Side-chain swaps in a minibinder against a PKD domain-containing protein

The target is a PKD domain-containing protein from Flavobacterium.

Target sequence: MKNKIVFSMLFLGALLTGCSNDSVTEAPNYSDVTWYASTPLKTTENAVIGVGKAISIFDLSQGALSHEWKISEGSNFLKTGFKNGDGTGIPPDLTAFIDADKGLMTTDKTVYILYPTVGTYTITLKNTFKDKVIYKGDPEVESVLVDGVWVFEQTFTVTVI

Starting binder: MRRRLEVIARVLHSLKFSDKKFKKALKELKKEVKSFSKEDRKFFAKIVKENLEDIDVDEETYNKIMNVLQ

Computed backbone of the complex, before any changes:
């Protein structure tokens, strides 16, 4: 059985180990695989977002041979030309920006994902690399050798309420 | 480092919001860039450029971001 989510998150571990490191970090300690999401996506807990809202997600990984975002039924990639607000205070109807051509998978590194209905959904990042990469989280997540390439594949769960 | 990537990502995120939010995020990036080496600027400019290729951004906004990283 997989262990339950533990309180010792990457952030806590980083604080505990930061004192032993030199303050000078050249080619900074970036993971070769990394991402940003406007609703944080963590390897150890579900993300939570309000219904009708979208998540901005950027794959910031370096040196990947290939990249892919997959999403589950009921979530939608958005066209990249939308604006989430123009300063008027009126929320835009984001359903007008659903990108039907992407369906549930894209090789775009930057995506926006809309959740029009309550439920539980997944987002899967899949990157391949020439060499082994390790996501330097807490816990660390290692890529796996498959057919001559190193695959990093991570599924995140999004709870929409 | 993660902080630097996060500041950059906030500029990218702000592109879907008001000019006020974009200008604030860009100001934070300008502060961070003061500590960047030339190699760092090239590294982060590459990341930003790759992500902007997937975003429909006008030339003026693109130039504002890329000029900070030069």
């Amino acid at each position: 059985m997989k262990n339950k989510i533990v309180f010792s998150m990457l952030f806590l571990g980083a604080l505990l180990t930061g004192c032993s490191n030199d303050s000078v970090t050249e080619a900074p300690n970036y993971s070769d695989v990394t991402w940003y999401a406007s609703t944080p996506l963590k390897t150890t807990e579900n993300a939570v977002i309000g219904v009708g809202k979208a998540i901005s997600i950027f794959d910031l990984s370096q040196g990947a041979l290939s990249h892919e975002w997959k999403i589950s039924e009921g979530s939608n990639f958005l066209k990249t030309g939308f604006k989430n607000g123009d300063g008027t205070g009126i929320p835009p109807d984001l359903t007008a920006f659903i990108d039907a051509d992407k369906g549930l998978m894209t090789t775009d590194k930057t995506v926006y994902i809309l959740y029009p209905t309550v439920g539980t959904y997944t987002i899967t990042l899949k990157n391949t690399f020439k060499d082994k990469v390790i996501y330097k989280g807490d816990p660390e997540v290692e890529s796996v050798l498959v057919d001559g390439v190193w695959v990093f594949e991570q599924t995140f769960t999004v709870t929409v309420i | 480092m993660r902080r630097r990537l996060e500041v950059i990502a906030r500029v990218l995120h702000s592109l879907k919001f008001s000019d006020k939010k974009f200008k604030k995020a860009l100001k934070e990036l300008k502060k961070e860039v003061k500590s960047f080496s030339k190699e760092d600027r090239k590294f982060f400019a590459k990341i930003v450029k790759e992500n902007l290729e997937d975003i429909d951004v006008d030339e003026e906004t693109y130039n504002k971001i890329m000029n900070v990283l030069q």

Every structure and effect described here comes from computational prediction, not measurement.

Q: With the starting binder as the baseline, assume R2Y and K16D are introduced. Is binding predicted to drop?

A: Yes, it is predicted to drop. In the binder's first helix, position 2 makes no lasting contact either way. D16 still lies against target F82 and Y112, but trades lysine's hydrogen bonds to the T80, F82 and G85 backbone for one to Y112. A negative charge may sit poorly among these rings and backbone carbonyls.

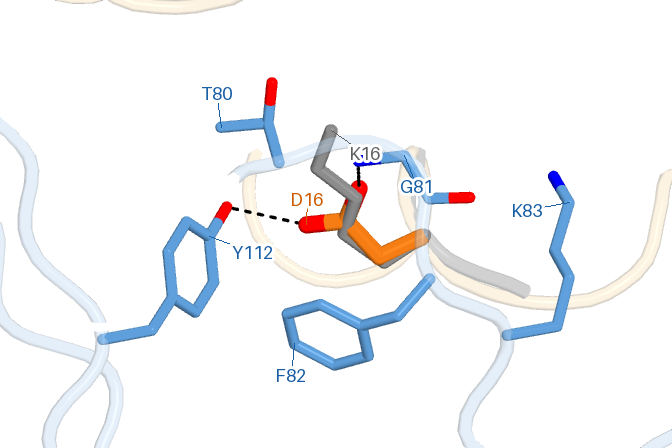
K16D near target T80, F82 and Y112, with the old binder laid onto the new pose, the old side chain gray, the new orange and target residues blue. These views use one predicted model apiece and draw its polar contacts as dashes; the text goes by what most predictions agree on, which may be fewer bonds.

Q: Are K16S and F43V expected to undermine what the baseline does well?

A: No, they are predicted to build on it, and both are kept. Binder S16 also gives up lysine's bonds to target T80, F82 and G85, but is uncharged and adds a hydrogen bond to N84. In the third helix, V43 keeps target Y30 and loses Q62. Serine may suit this target loop, though neither swap is tested alone.

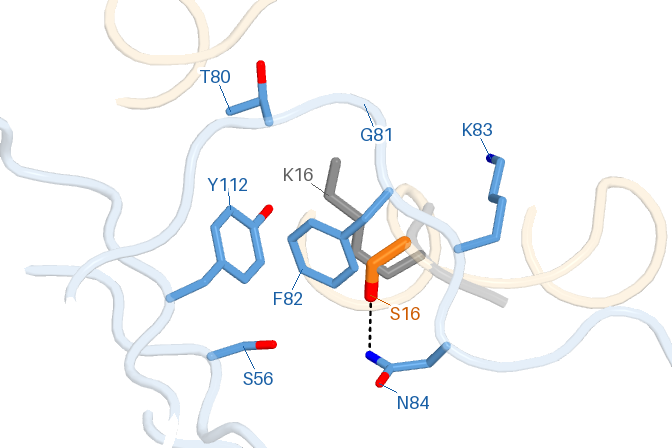
K16S beside target F82, N84 and Y112.

Q: Do L15I and F17E reduce the binder's predicted affinity?

A: No, they raise it, and this variant becomes the baseline. Binder position 15 keeps its backbone bond to target K83. Where F17 leaned on target N84, E17 pairs backbone to backbone with N84 and G85. Binder S18 now meets target G85, and binder D19 forms a salt bridge with K83. The end of the first helix seems to settle more closely along the target loop.

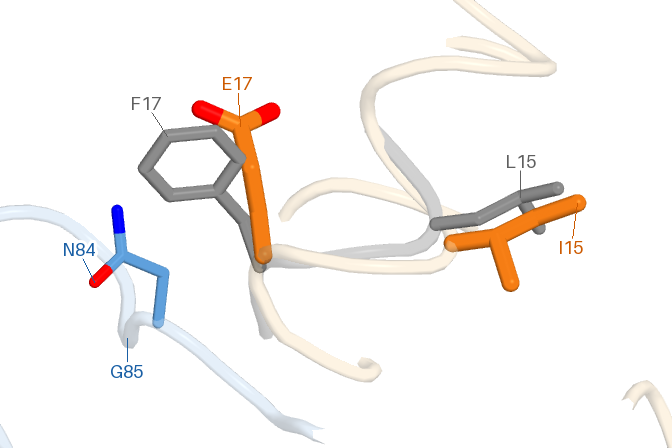
F17E and L15I with target N84 and G85.

Q: What is the net effect on binding of adding M1F and L5M?

A: A predicted net loss. At the binder's tip, F1 gains contact with target Y30, while M5 touches target L60 as leucine did. Farther away, binder E50 loses its hydrogen bond to target Q62, which may contribute.

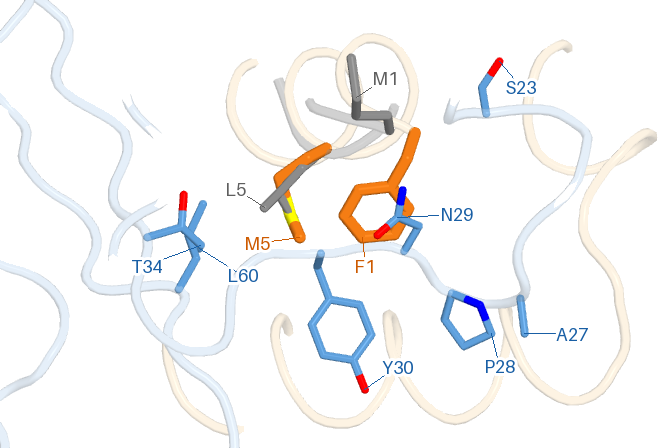
M1F and L5M near target Y30, T34 and L60.

Q: Suppose S37E and I47L are introduced. Is binding predicted to fall?

A: Yes, it is predicted to fall. Binder loop position 37 stays off the target. In the third helix, L47 keeps target L60 but loses Q62. The pose shifts, and binder E17 and S18 lose their hold on target N84 and G85. Isoleucine's branching may help seat the helix.

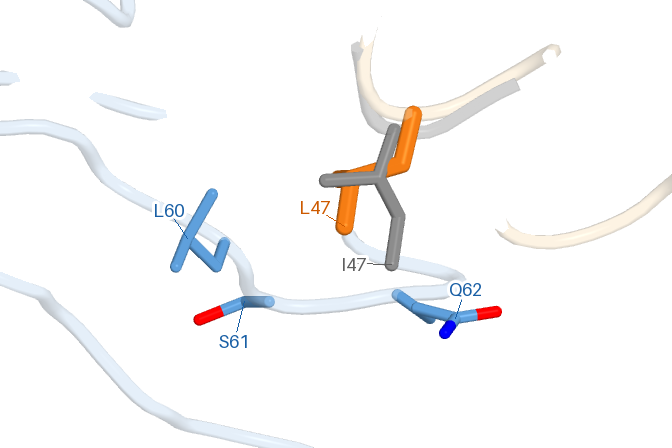
I47L beside target L60, S61 and Q62.

Q: Would L5K and E17F undermine the baseline's modelled binding?

A: Yes, severely. Binder K5 keeps target L60, adding a bond to its backbone and contact with T34. F17, however, gives up the backbone pairing with target N84 and G85. That loss, or a charge placed against greasy L60, could outweigh the additions.

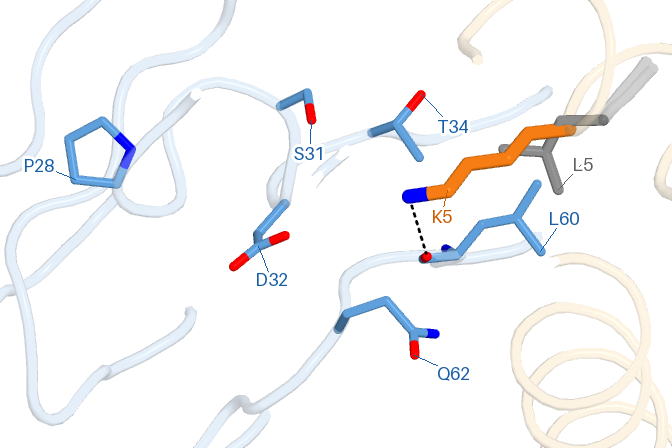
L5K near target T34 and L60.

Q: Do F36Y and V43S lower the computed affinity?

A: Yes, by a wide margin. Binder position 36 has no lasting target contact with either ring, so any effect there is probably indirect. Binder S43 loses valine's contact with target Y30, suggesting that this ring needs a nonpolar partner.

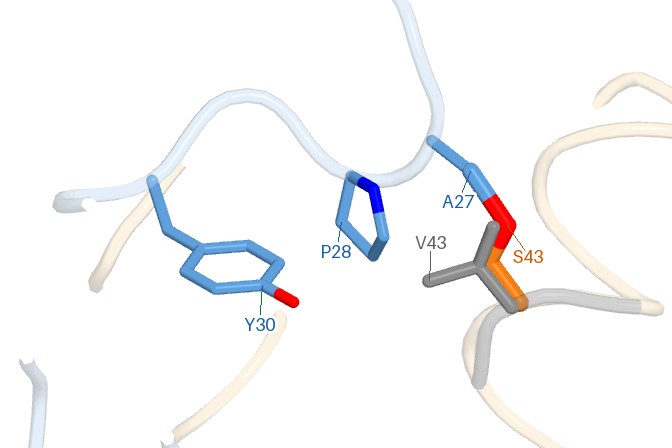
V43S with target P28 and Y30.

Q: What is the net effect of altering the baseline with A9S and E39R?

A: Essentially none is predicted. In the first helix, S9 keeps target Y36 and adds F58. In the third, E39 only grazed target Y30, whereas R39 bonds to the backbone of target T25 and E26. These extra contacts bring no evident benefit.

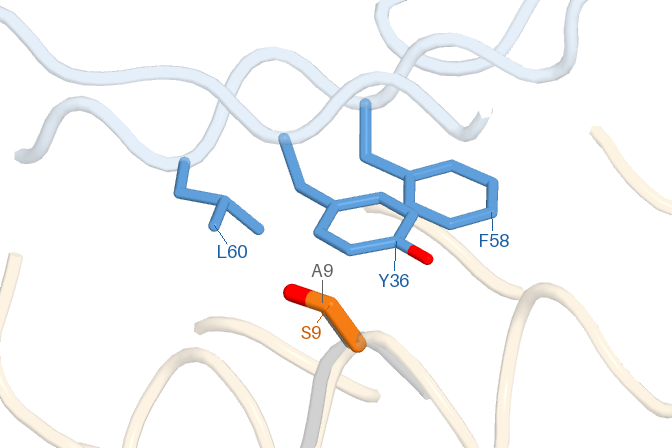
A9S near target Y36, F58 and L60.

Q: Assume E17F and F44G are made. Is binding predicted to drop?

A: Yes, a steep drop is predicted, and the binder can no longer be placed reliably. E17 had paired with the backbone of target N84 and G85. Binder F44 had no stable target contact, but glycine there could destabilize the third helix. Without a trustworthy pose, the cause stays uncertain.

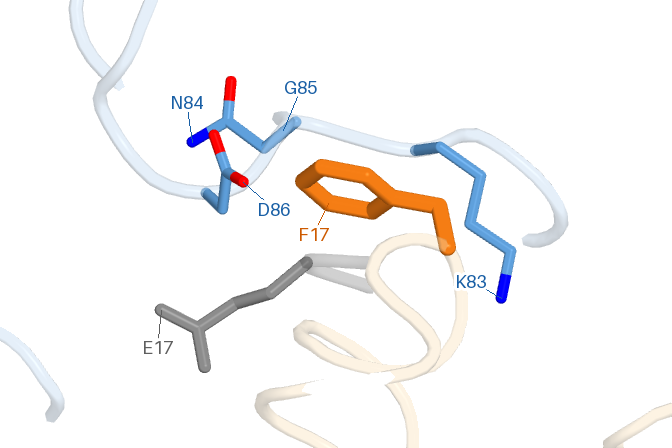
E17F near target N84 and G85, with the variant laid onto the earlier design's pose.

Q: Do H13N and E17F undercut the baseline's predicted hold on the target?

A: Yes, they weaken it. In the first helix, N13 preserves histidine's hydrogen bond to target S56 and contact with F58, but no longer reaches S38. F17 again forfeits the backbone pairing, and binder D19 loses its salt bridge to target K83. Either swap could be responsible.

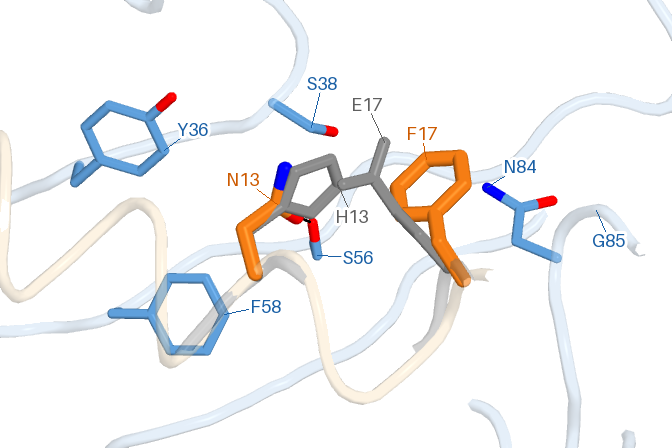
H13N and E17F with target S38, S56, F58, N84 and G85.

Q: Do I15R and K46Q reduce the expected affinity?

A: Yes, greatly. Binder I15 bonded through its backbone to target K83, whereas R15 meets target S38 and P40 in a different pose. Binder position 46 loses only a glancing touch on target Q62. The long, charged arginine may favor a poorer docking arrangement.

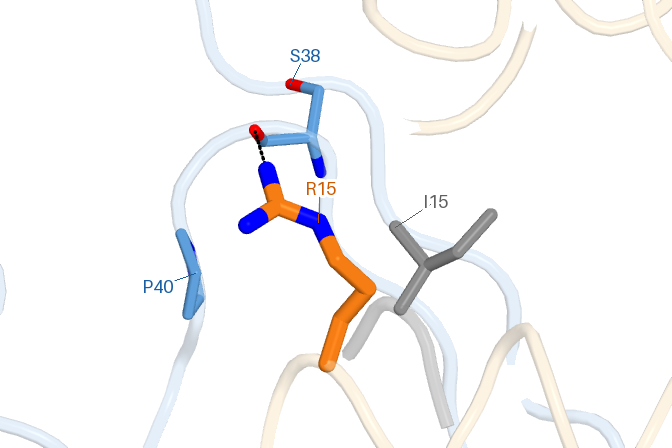
I15R near target S38 and P40, with the old binder laid onto the new pose.

Q: What net effect do M1A and N51Q have on binding?

A: A loss is predicted. Binder position 1 stays clear of the target. In the third helix, Q51 keeps asparagine's bonds to target D59 and T110 and adds L60, yet binder E17, S18 and K21 lose contacts with target N84 through D86. The longer side chain may nudge the binder out of place.

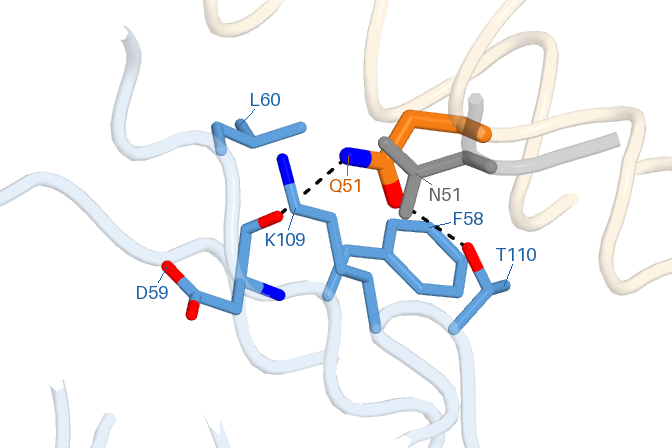
N51Q among target D59, L60 and T110.

Q: If L12F and D56T are introduced, is binding predicted to decline?

A: Yes, it is predicted to decline sharply. In the first helix, F12 meets target F58 as leucine did. In a binder loop, T56 adds a hydrogen bond to target T80 and contact with G81. Several contacts with target N84 through D86 disappear, perhaps because the bulkier F12 props the helix away.

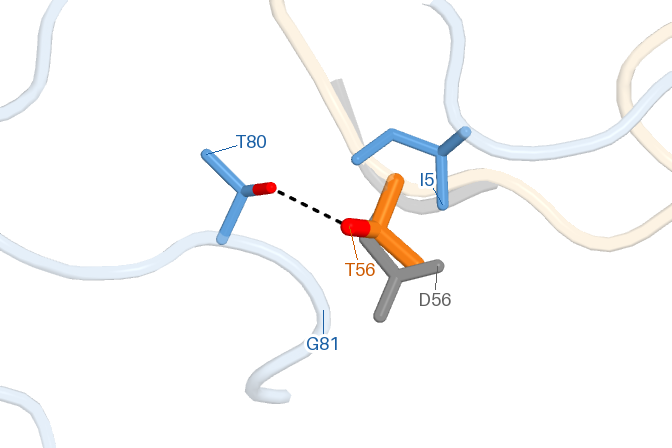
D56T beside target T80 and G81, with the old binder laid onto the new pose.

Q: Are E50S and I55Y expected to undermine the baseline?

A: Yes, predicted binding is far weaker. Binder E50 had a salt bridge to target K109 and a hydrogen bond to Q62, while S50 offers only a hydrogen bond to K109. Just past the third helix, Y55 spreads beyond target T110 to T80 and Y112, as contacts with N84 and G85 thin out. Lost charge pairing and added bulk are both plausible causes.

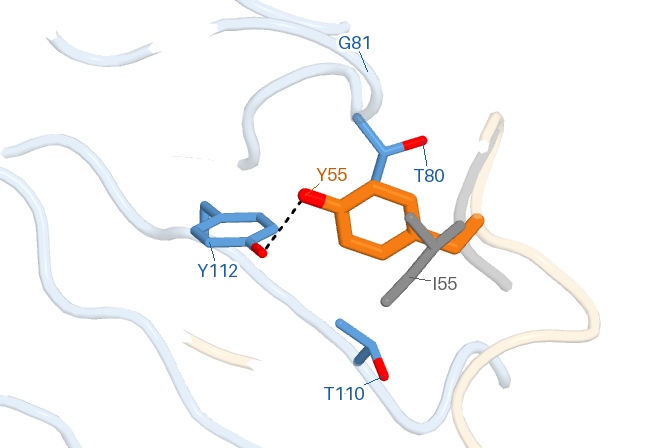
I55Y with target T80, T110 and Y112.

Q: Do L12N and S16D reduce the modelled affinity?

A: Yes, drastically, and no dependable pose emerges. Binder L12 had covered target F58, and S16 had rested on target F82 and Y112. A polar amide and a negative charge probably suit these aromatic surfaces poorly, consistent with the earlier aspartate at position 16.

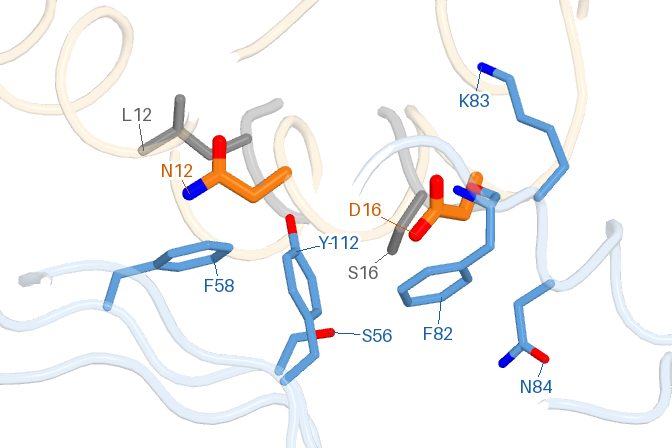
S16D and L12N near target F58, F82 and Y112, with the variant laid onto the earlier design's pose.

Q: What is the net effect when the baseline takes on L5Y and V43F?

A: A predicted net gain, and both swaps join the baseline. Binder Y5 spans target Y30, T34 and L60, where leucine reached only L60. The restored F43 touches target Q62 as well as Y30. Binder R4 and D40 now hydrogen-bond to Y30, and binder F44 rests against it. Together, the larger rings seem to help enclose this target tyrosine.

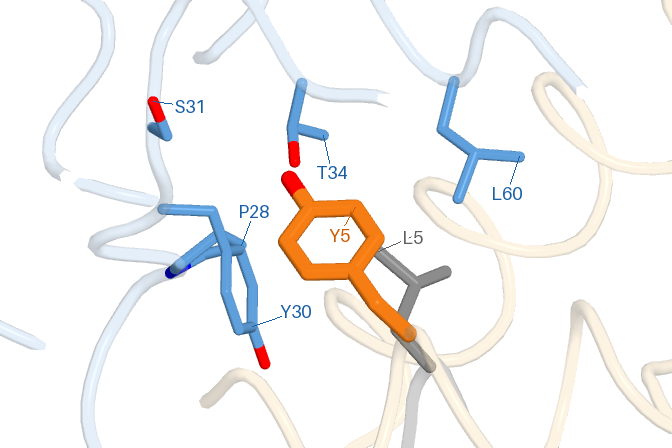
L5Y beside target Y30, T34 and L60.

Q: Assume R2K and N51Q are introduced. Is binding predicted to drop?

A: Yes, a drop is predicted. Binder position 2 remains off the interface. Q51 keeps the bonds to target D59 and T110 but exchanges F58 for L60. Both variants with this glutamine fare worse, suggesting that the shorter asparagine fits better.

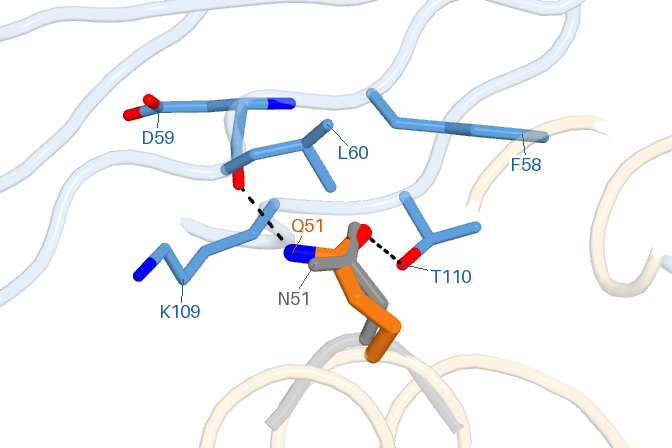
N51Q with target F58, D59, L60 and T110.

Q: Do K21R and D40E undermine what the baseline does well?

A: No, the variant is predicted to keep pace, and the baseline stands. In the second helix, R21 stays on target D86 and adds a bond to its backbone. Binder E40 keeps the hydrogen bond to target Y30 and also touches P28. Both swaps preserve charge and partner, which may explain the tolerance.

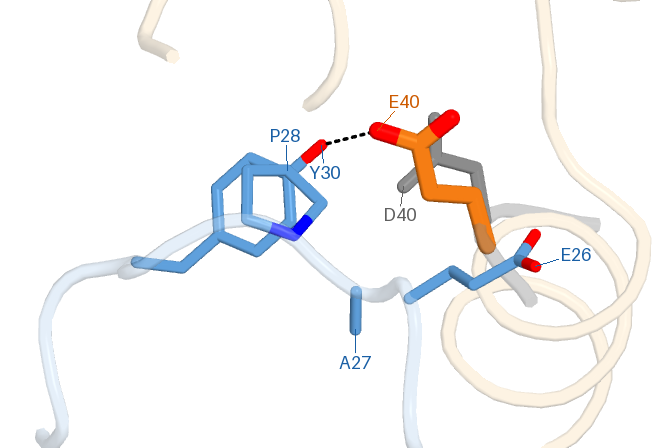
D40E near target P28 and Y30.

The best design carries L5Y, L15I, K16S and F17E, with F43 restored, and is predicted to bind far better than the start, through a confidently modelled interface.

Final binder: MRRRYEVIARVLHSISESDKKFKKALKELKKEVKSFSKEDRKFFAKIVKENLEDIDVDEETYNKIMNVLQ

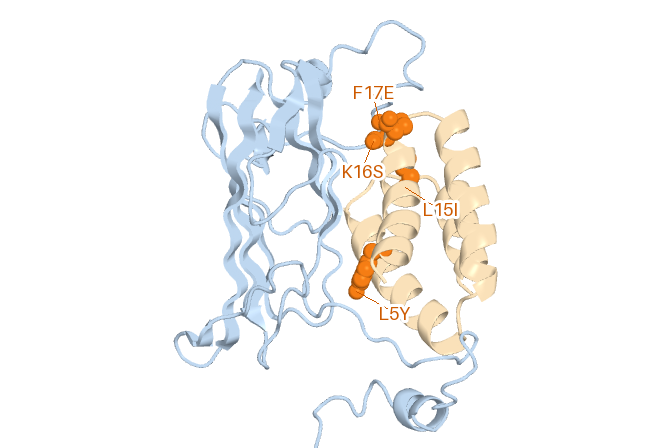
The whole final complex, with the target pale blue, the binder pale orange and side chains that differ from the start as orange spheres.

The predictions favor a binder that holds three areas of this target at once. Around target Y30, L60 and Q62, they favor aromatic side chains at binder positions 5 and 43, isoleucine at 47 and an acid at 40. Across the target's strands and their edges, they favor binder L12 and H13 on target F58, a short amide at 51 bonding to target D59 and T110, and glutamate at 50 opposite target K109. Along the target loop from F82 to D86, they favor isoleucine at binder position 15, a small neutral serine at 16 and glutamate at 17, a combination that allows backbone pairing.

Because the swaps come in pairs, individual blame is tentative. Still, the predictions argue against aspartate at binder position 16, phenylalanine at 17, arginine at 15, glutamine at 51, extra bulk at 12 or 55, and serine at 43 or glycine at 44. Above all, they disfavor gaining a local contact at the cost of the hold on target N84 through D86.